# Side-chain swaps in a minibinder against the enterocin A immunity protein

Target, the enterocin A immunity protein of Enterococcus: MSEEKKEIVESLVALKDSLSKIEYVDRQEIQKLIDDTIIEIQDARCEGIKISVALSKVIEKMNRSLAFNGLKLDRQTSLIWDHLKDLYDKSKRSERTAVSILKGLWGMNS

Starting minibinder: SLVARAKEVIANGSKKEFIRILEELLREIRRLERILENPYSGGEEEFEEIEDELDDLREALVHGIEVGFEQLARELQ

Predicted complex (target, then binder):
Amino acid sequence: MSEEKKEIVESLVALKDSLSKIEYVDRQEIQKLIDDTIIEIQDARCEGIKISVALSKVIEKMNRSLAFNGLKLDRQTSLIWDHLKDLYDKSKRSERTAVSILKGLWGMNS
Amino acid sequence: SLVARAKEVIANGSKKEFIRILEELLREIRRLERILENPYSGGEEEFEEIEDELDDLREALVHGIEVGFEQLARELQ
């Protein structure tokens, strides 16, 4: 499993574990989504841009829960969440890189 | 929609159109993600609509990139 996938899975596990200490009406829904996402990312076929797409589901659910559904993070969970967002931003570089490669090698001949 | 147009171009477009549509998908995804990162900018219904559109855009982008690399690999052999 790639270093990127390892860091992301470790961060997801940490987020899931830290959420267990937080009172939130839909906590288990987020934790189930995290579990499903870990399984998806650990699949050998989940490479490149598929990693960021899988991770985006957790990002969106967290953003929505924080903005509209009353989720409040303690300091430790907030640090884990900030790190996960940074990993997500880094994983999106694969999308831009893939398009740039296609543009450079394939687009020149069109 | 952009998603519908992207699927058509990925299936039937020229190489130049293909690259252009992938760049459009990247730009629109980035634009919508910035909206979601700014929690004071809209209501929950708007966020849900944007999230649904993002899901569709991301699926189209993944599909397009996969098709692109498959075609590139065939051309380089």
């Amino acid at each position: 499993m790639s270093e990127e996938k390892k860091e992301i899975v470790e961060s997801l596990v940490a987020l899931k574990d830290s959420l267990s200490k937080i009172e939130y009406v839909d906590r288990q829904e987020i934790q189930k989504l995290i579990d499903d996402t870990i399984i998806e990312i650990q699949d050998a076929r989940c490479e490149g841009i598929k990693i960021s797409v899988a991770l985006s589901k957790v990002i969106e659910k967290m953003n929505r829960s924080l903005a509209f559904n009353g989720l409040k993070l303690d300091r430790q969970t907030s640090l884990i969440w900030d790190h996960l967002k940074d990993l997500y931003d880094k994983s999106k570089r694969s999308e831009r890189t893939a398009v740039s490669i296609l543009k450079g090698l394939w687009g020149m001949n069109s | 929609s952009l998603v519908a147009r992207a699927k058509e171009v990925i299936a039937n477009g020229s190489k130049k159109e293909f690259i252009r549509i992938l760049e459009e998908l990247l730009r629109e995804i980035r634009r919508l993600e910035r909206i979601l990162e700014n929690p004071y900018s809209g209501g929950e219904e708007e966020f849900e609509e944007i999230e649904d559109e993002l899901d569709d855009l991301r699926e189209a982008l993944v599909h397009g990139i996969e098709v692109g690399f498959e075609q590139l690999a065939r051309e380089l052999q």

None of these binders was made or assayed, so all structures and binding effects are computed predictions.

## G68F

The G68F mutant scored below the starting design. Binder Gly68, in helix 3, had only grazed target Leu102 and Trp106, whereas phenylalanine lay against both and reached Leu105. Elsewhere, binder Arg30 gained interactions with target Lys92 and Glu95, but binder Leu22, Arg58 and Leu61 lost their packing against target Val99, Ser56 and Glu95, respectively. The ring may have made room for itself by shifting the helices. The starting design remained the incumbent.

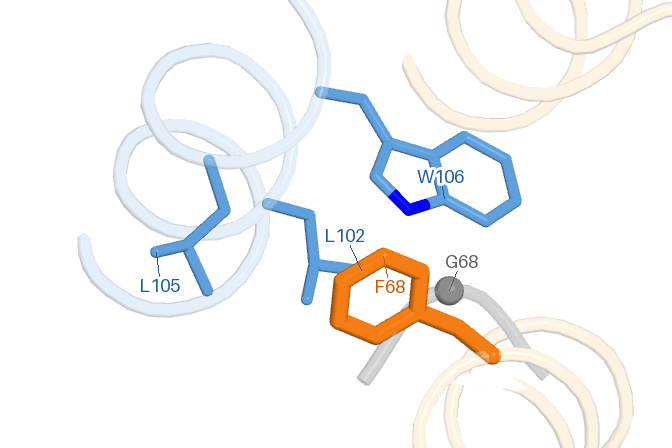
G68F, with the old side chain in gray, the new one in orange, and target Leu102, Leu105 and Trp106 in blue. Each close-up shows one of several predicted models, with close polar atoms joined by dashes; the text goes by what most predictions agree on, which may be fewer bonds.

## L72A

L72A, in helix 3, was predicted to be beneficial. Leucine had rested against target Leu105 and Trp106, while alanine only brushed these residues and Leu102. Binder Ile19 now reached target Met108 and binder Phe69 reached target Leu105, although binder Val62 and Ile65 parted from target Lys50 and Val99, respectively. Leucine's particular shape may have kept its neighbors from settling against this hydrophobic patch. The mutant became the incumbent.

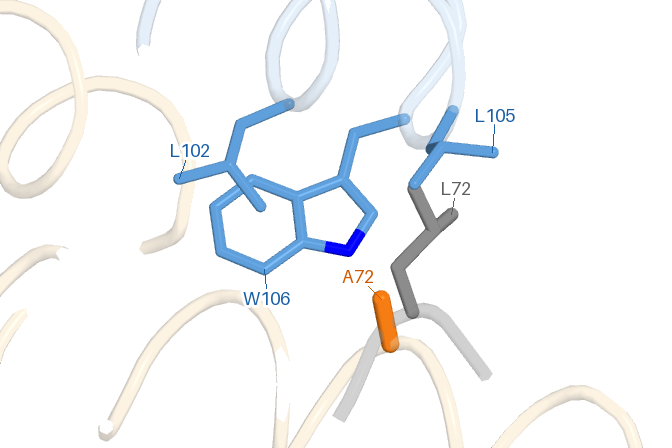
L72A beside target Leu102, Leu105 and Trp106.

## K15P

Predicted affinity was lower with K15P, in helix 2. Lysine had spanned target Trp106 and Met108, and proline kept only Trp106. New packing of binder Val62 with target Lys50, and of binder Ala72 with target Leu105, did not compensate. Proline's shorter reach or its constraint on the backbone could account for the loss, and Lys15 was retained.

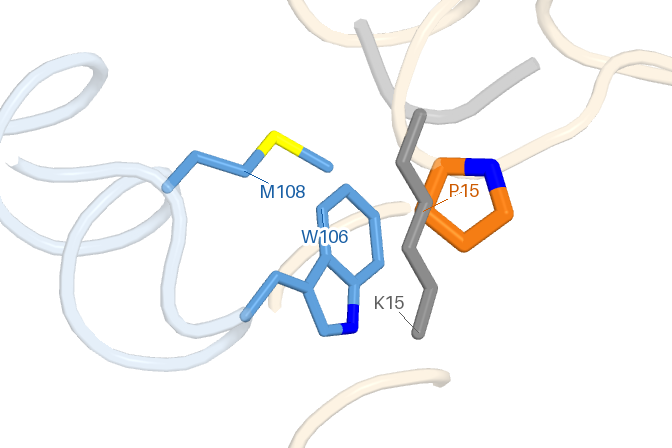
K15P with target Trp106 and Met108.

## G42I

The loop swap G42I gave a predicted gain. Isoleucine, like glycine, made only glancing contact with target Phe68. However, binder Pro39 came to rest on that ring, and binder Glu44 and Ala72 settled against target Arg64 and Leu105, respectively. Replacing flexible glycine with a branched residue may have favored a loop shape that placed its neighbors better. The incumbent now carried G42I/L72A.

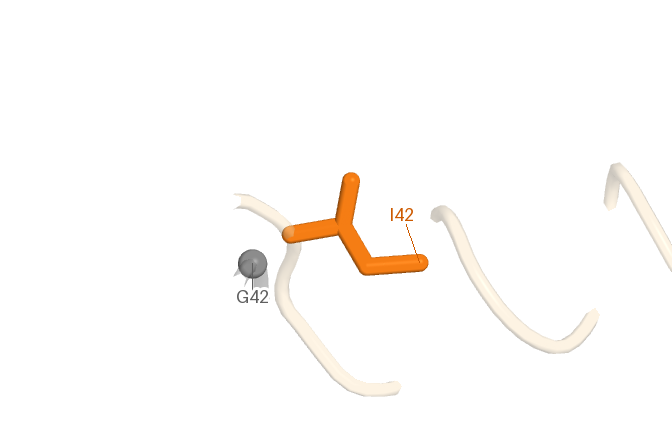
G42I in the binder loop, with no target residue near enough to be drawn.

## I65V

I65V was predicted to be neutral and was not kept. Both side chains at this helix 3 position contacted target Ile49 and Ala98, which suggested that valine, though a carbon smaller, covered the same nonpolar surface adequately.

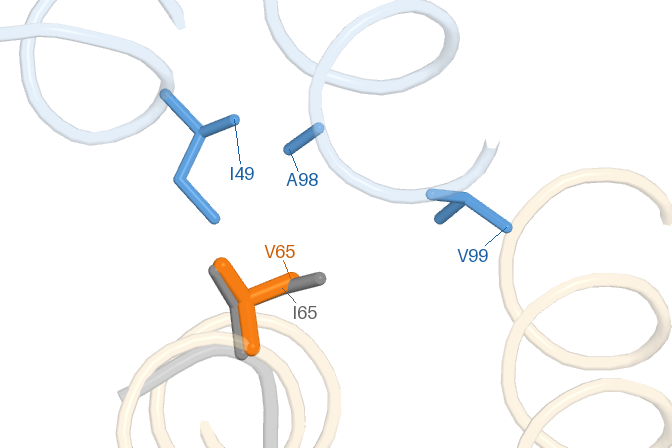
I65V among target Ile49, Ala98 and Val99.

## G43S/L61F

The double mutant G43S/L61F scored above the incumbent. In helix 3, Phe61 preserved leucine's contacts with target Ile49 and Glu95 and extended to Val99. In the loop, Ser43 stayed at the fringe of target Phe68, as glycine had, while binder Pro39 added contact with target Ala67. The larger ring may have filled nonpolar space more completely, and serine may have steadied the loop, but neither swap was examined alone. Both were carried forward.

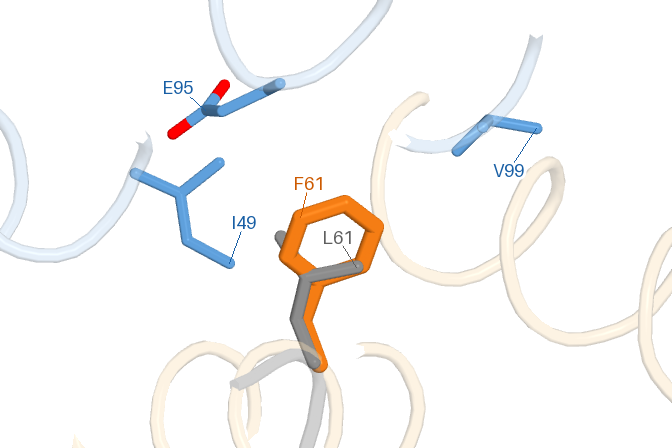
The L61F swap with target Ile49, Glu95 and Val99.

## E44K

E44K left predicted affinity about the same. Binder Glu44, in helix 3, had leaned against target Arg64 and Phe68 and formed a salt bridge with the arginine. Lysine retained only the Phe68 contact. Tolerance of this charge reversal implied that the bridge contributed little overall. The incumbent stood.

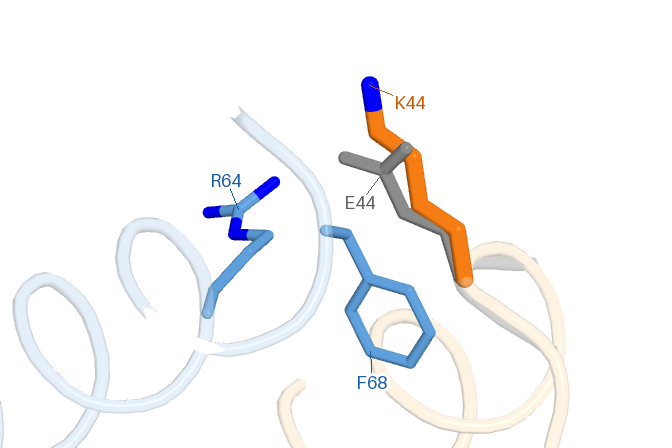
E44K near target Arg64 and Phe68.

## E44R

The E44R mutant scored level with the incumbent and was set aside. Arginine gave up glutamate's interactions with target Arg64, stayed against Phe68 and hydrogen-bonded to that residue's backbone. Binder Glu51 and Ile65 also gained contact with target Glu60 and Val99, respectively. These changes either balanced or mattered little.

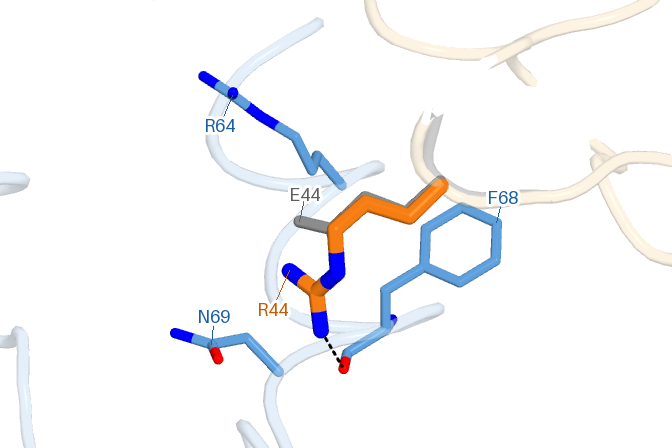
E44R with target Arg64, Phe68 and Asn69.

## E44F

E44F produced neither a predicted gain nor a loss. Phenylalanine lay against target Arg64 and Phe68, as glutamate had, but could form no salt bridge. Acidic, basic and aromatic residues thus appeared interchangeable here, and all touched target Phe68. The binder kept Glu44.

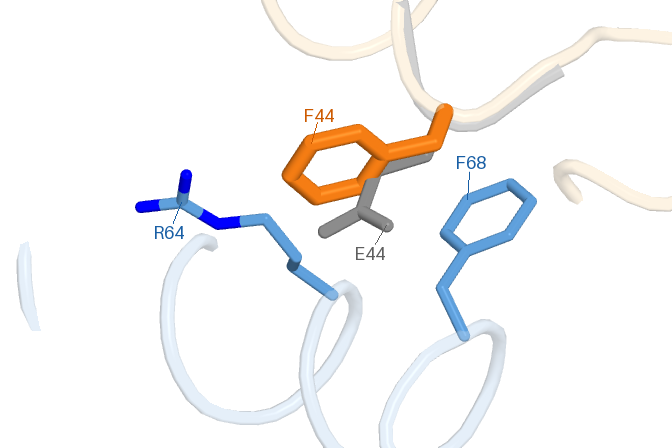
E44F alongside target Arg64 and Phe68.

## F69Y

F69Y, in helix 3, was predicted to bind about as well as the incumbent. Tyrosine kept the ring's contacts with target Ala98 and Ile101, traded Leu105 for Leu102, and hydrogen-bonded to the Ala98 backbone. Binder Arg30 and Ile65 also met target Arg96 and Val99, respectively. The new bond may only have repaid the cost of removing water from the hydroxyl. The swap was not adopted.

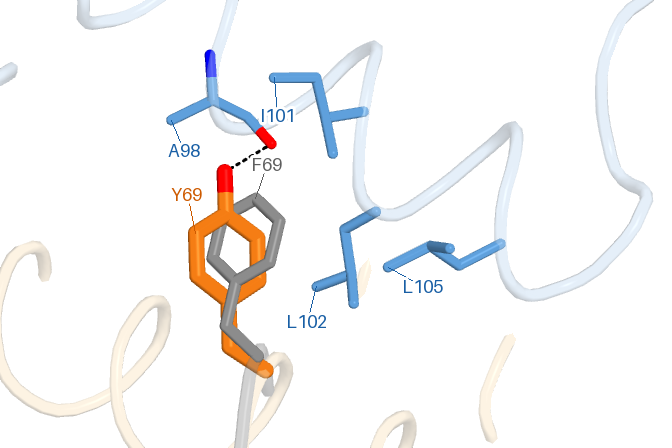
F69Y amid target Ala98, Ile101, Leu102 and Leu105.

## E44Q/E66D

Together, the helix 3 swaps E44Q/E66D were predicted to be neutral. Gln44 lost glutamate's packing and salt bridge with target Arg64 but remained on Phe68. Asp66, despite its shorter side chain, preserved the salt bridge to target Lys50, so either acid seemed able to reach that charge. Neither swap was retained.

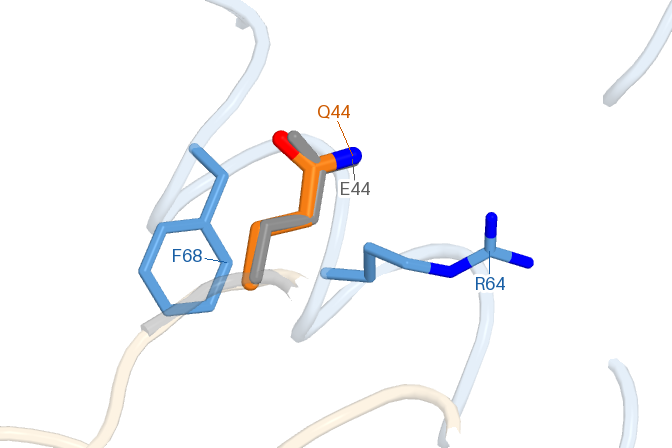
The E44Q swap with target Arg64 and Phe68.

## Y40G/F47Y

Y40G/F47Y scored on a par with the incumbent and did not replace it. Binder Tyr40, in the loop, had only skimmed target Ala67, and glycine made no lasting contact. In helix 3, Tyr47 kept phenylalanine's seat on target Asn63, Arg64 and Phe68 and added a hydrogen bond to the Glu60 backbone. Binder Pro39 left target Ala67, binder Arg30 formed a salt bridge with target Glu95, and binder Val62 and Ile65 regained target Lys50 and Val99, respectively. This mutant alone could not show whether its swaps had offset each other.

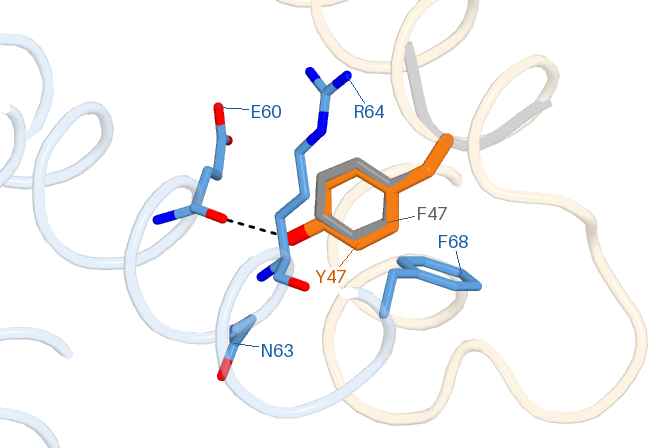
The F47Y swap of the double mutant, with target Glu60, Asn63, Arg64 and Phe68.

## F47Y

F47Y alone was also predicted to be neutral. The ring's contacts persisted and the hydrogen bond to the backbone of target Glu60 reappeared, while binder Asp55 was no longer close to that residue's negative charge. The hydroxyl therefore seemed to add little, and by inference Y40G had cost little. Phe47 stayed.

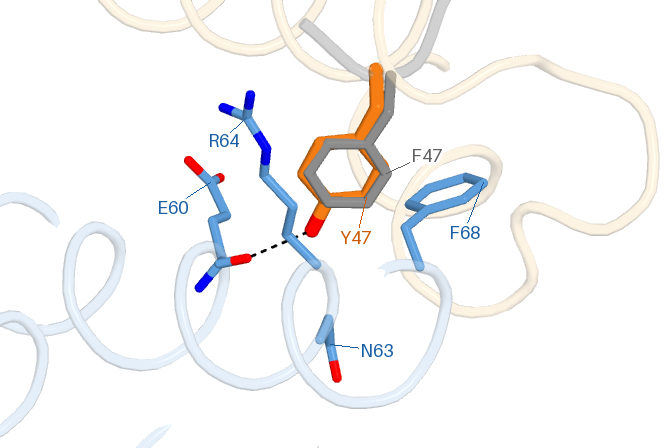
F47Y alone, with target Glu60, Asn63, Arg64 and Phe68.

## K16R

Predicted affinity was essentially unchanged by K16R, which was not carried forward. Lysine and arginine each made marginal contact with target Met108, consistent with a helix 2 position at the rim of the interface.

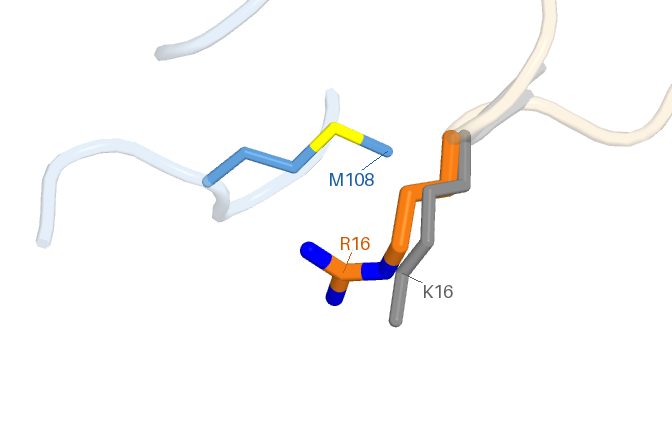
K16R near target Met108.

## L36I/E48Q

L36I/E48Q scored about the same as the incumbent. In helix 2, Ile36 sat against target Glu60 as leucine had. In helix 3, Gln48 replaced a salt bridge to target Arg64 with a hydrogen bond and packing, and elsewhere binder Arg30 paired with target Glu95. An uncharged polar partner appeared sufficient for that arginine in this combination. Both swaps were dropped.

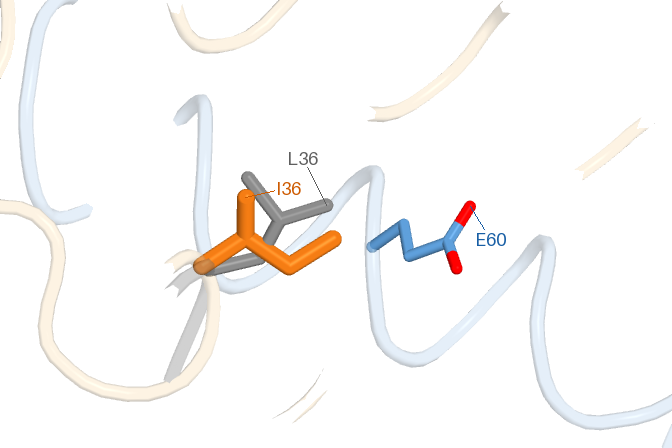
The L36I swap beside target Glu60.

## A72I

A72I was predicted to bind neither better nor worse, and Ala72 remained. Alanine had contacted target Leu105, while isoleucine also engaged Leu102 and Trp106. However, binder Phe18 lost target Leu102, binder Phe69 exchanged target Ala98 and Leu105 for Leu102, and binder Arg30 approached the like charge of target Lys92. The added packing may have been offset by displaced neighbors. Because isoleucine was tolerated, size alone was unlikely to explain leucine's disadvantage.

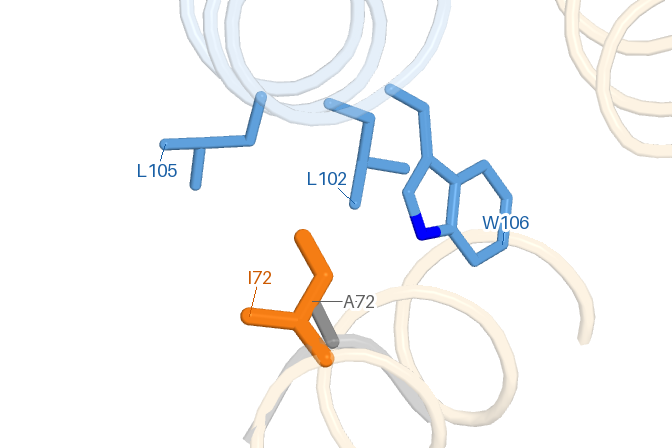
A72I with target Leu102, Leu105 and Trp106.

## G42I/G43S/L61F/L72A

The best design overall carried G42I/G43S/L61F/L72A. It was predicted to bind far better than the start, and its interface was modelled with confidence.

Final sequence: SLVARAKEVIANGSKKEFIRILEELLREIRRLERILENPYSISEEEFEEIEDELDDLREAFVHGIEVGFEQAARELQ

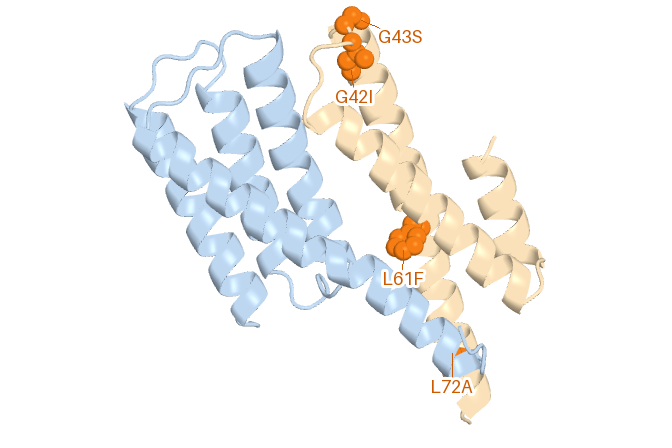
The whole final complex, with the target in pale blue, the binder in pale orange and side chains that differ from the start as orange spheres.

The predictions favored broad nonpolar coverage of this target. Binder Phe18, Ile19, Phe69 and Ala72 covered the patch around target Leu102, Leu105 and Trp106, while binder Phe61, Val62 and Ile65 gathered at target Ile49. Binder Pro39 and Phe47 met target Phe68. Salt bridges joined binder Glu23, Glu33 and Glu66 to target Lys103, Lys92 and Lys50, respectively, binder Glu48 and Glu51 to target Arg64, and binder Arg58 to target Glu60, although most were never varied.

On the binder, the predictions preferred alanine to leucine at position 72, isoleucine to glycine at 42, and phenylalanine at 61 together with serine at 43. They were indifferent to charge at 44, a smaller branched residue at 65, and ring hydroxyls at 47 and 69. They disfavored proline in place of Lys15 and a bulky ring in place of Gly68.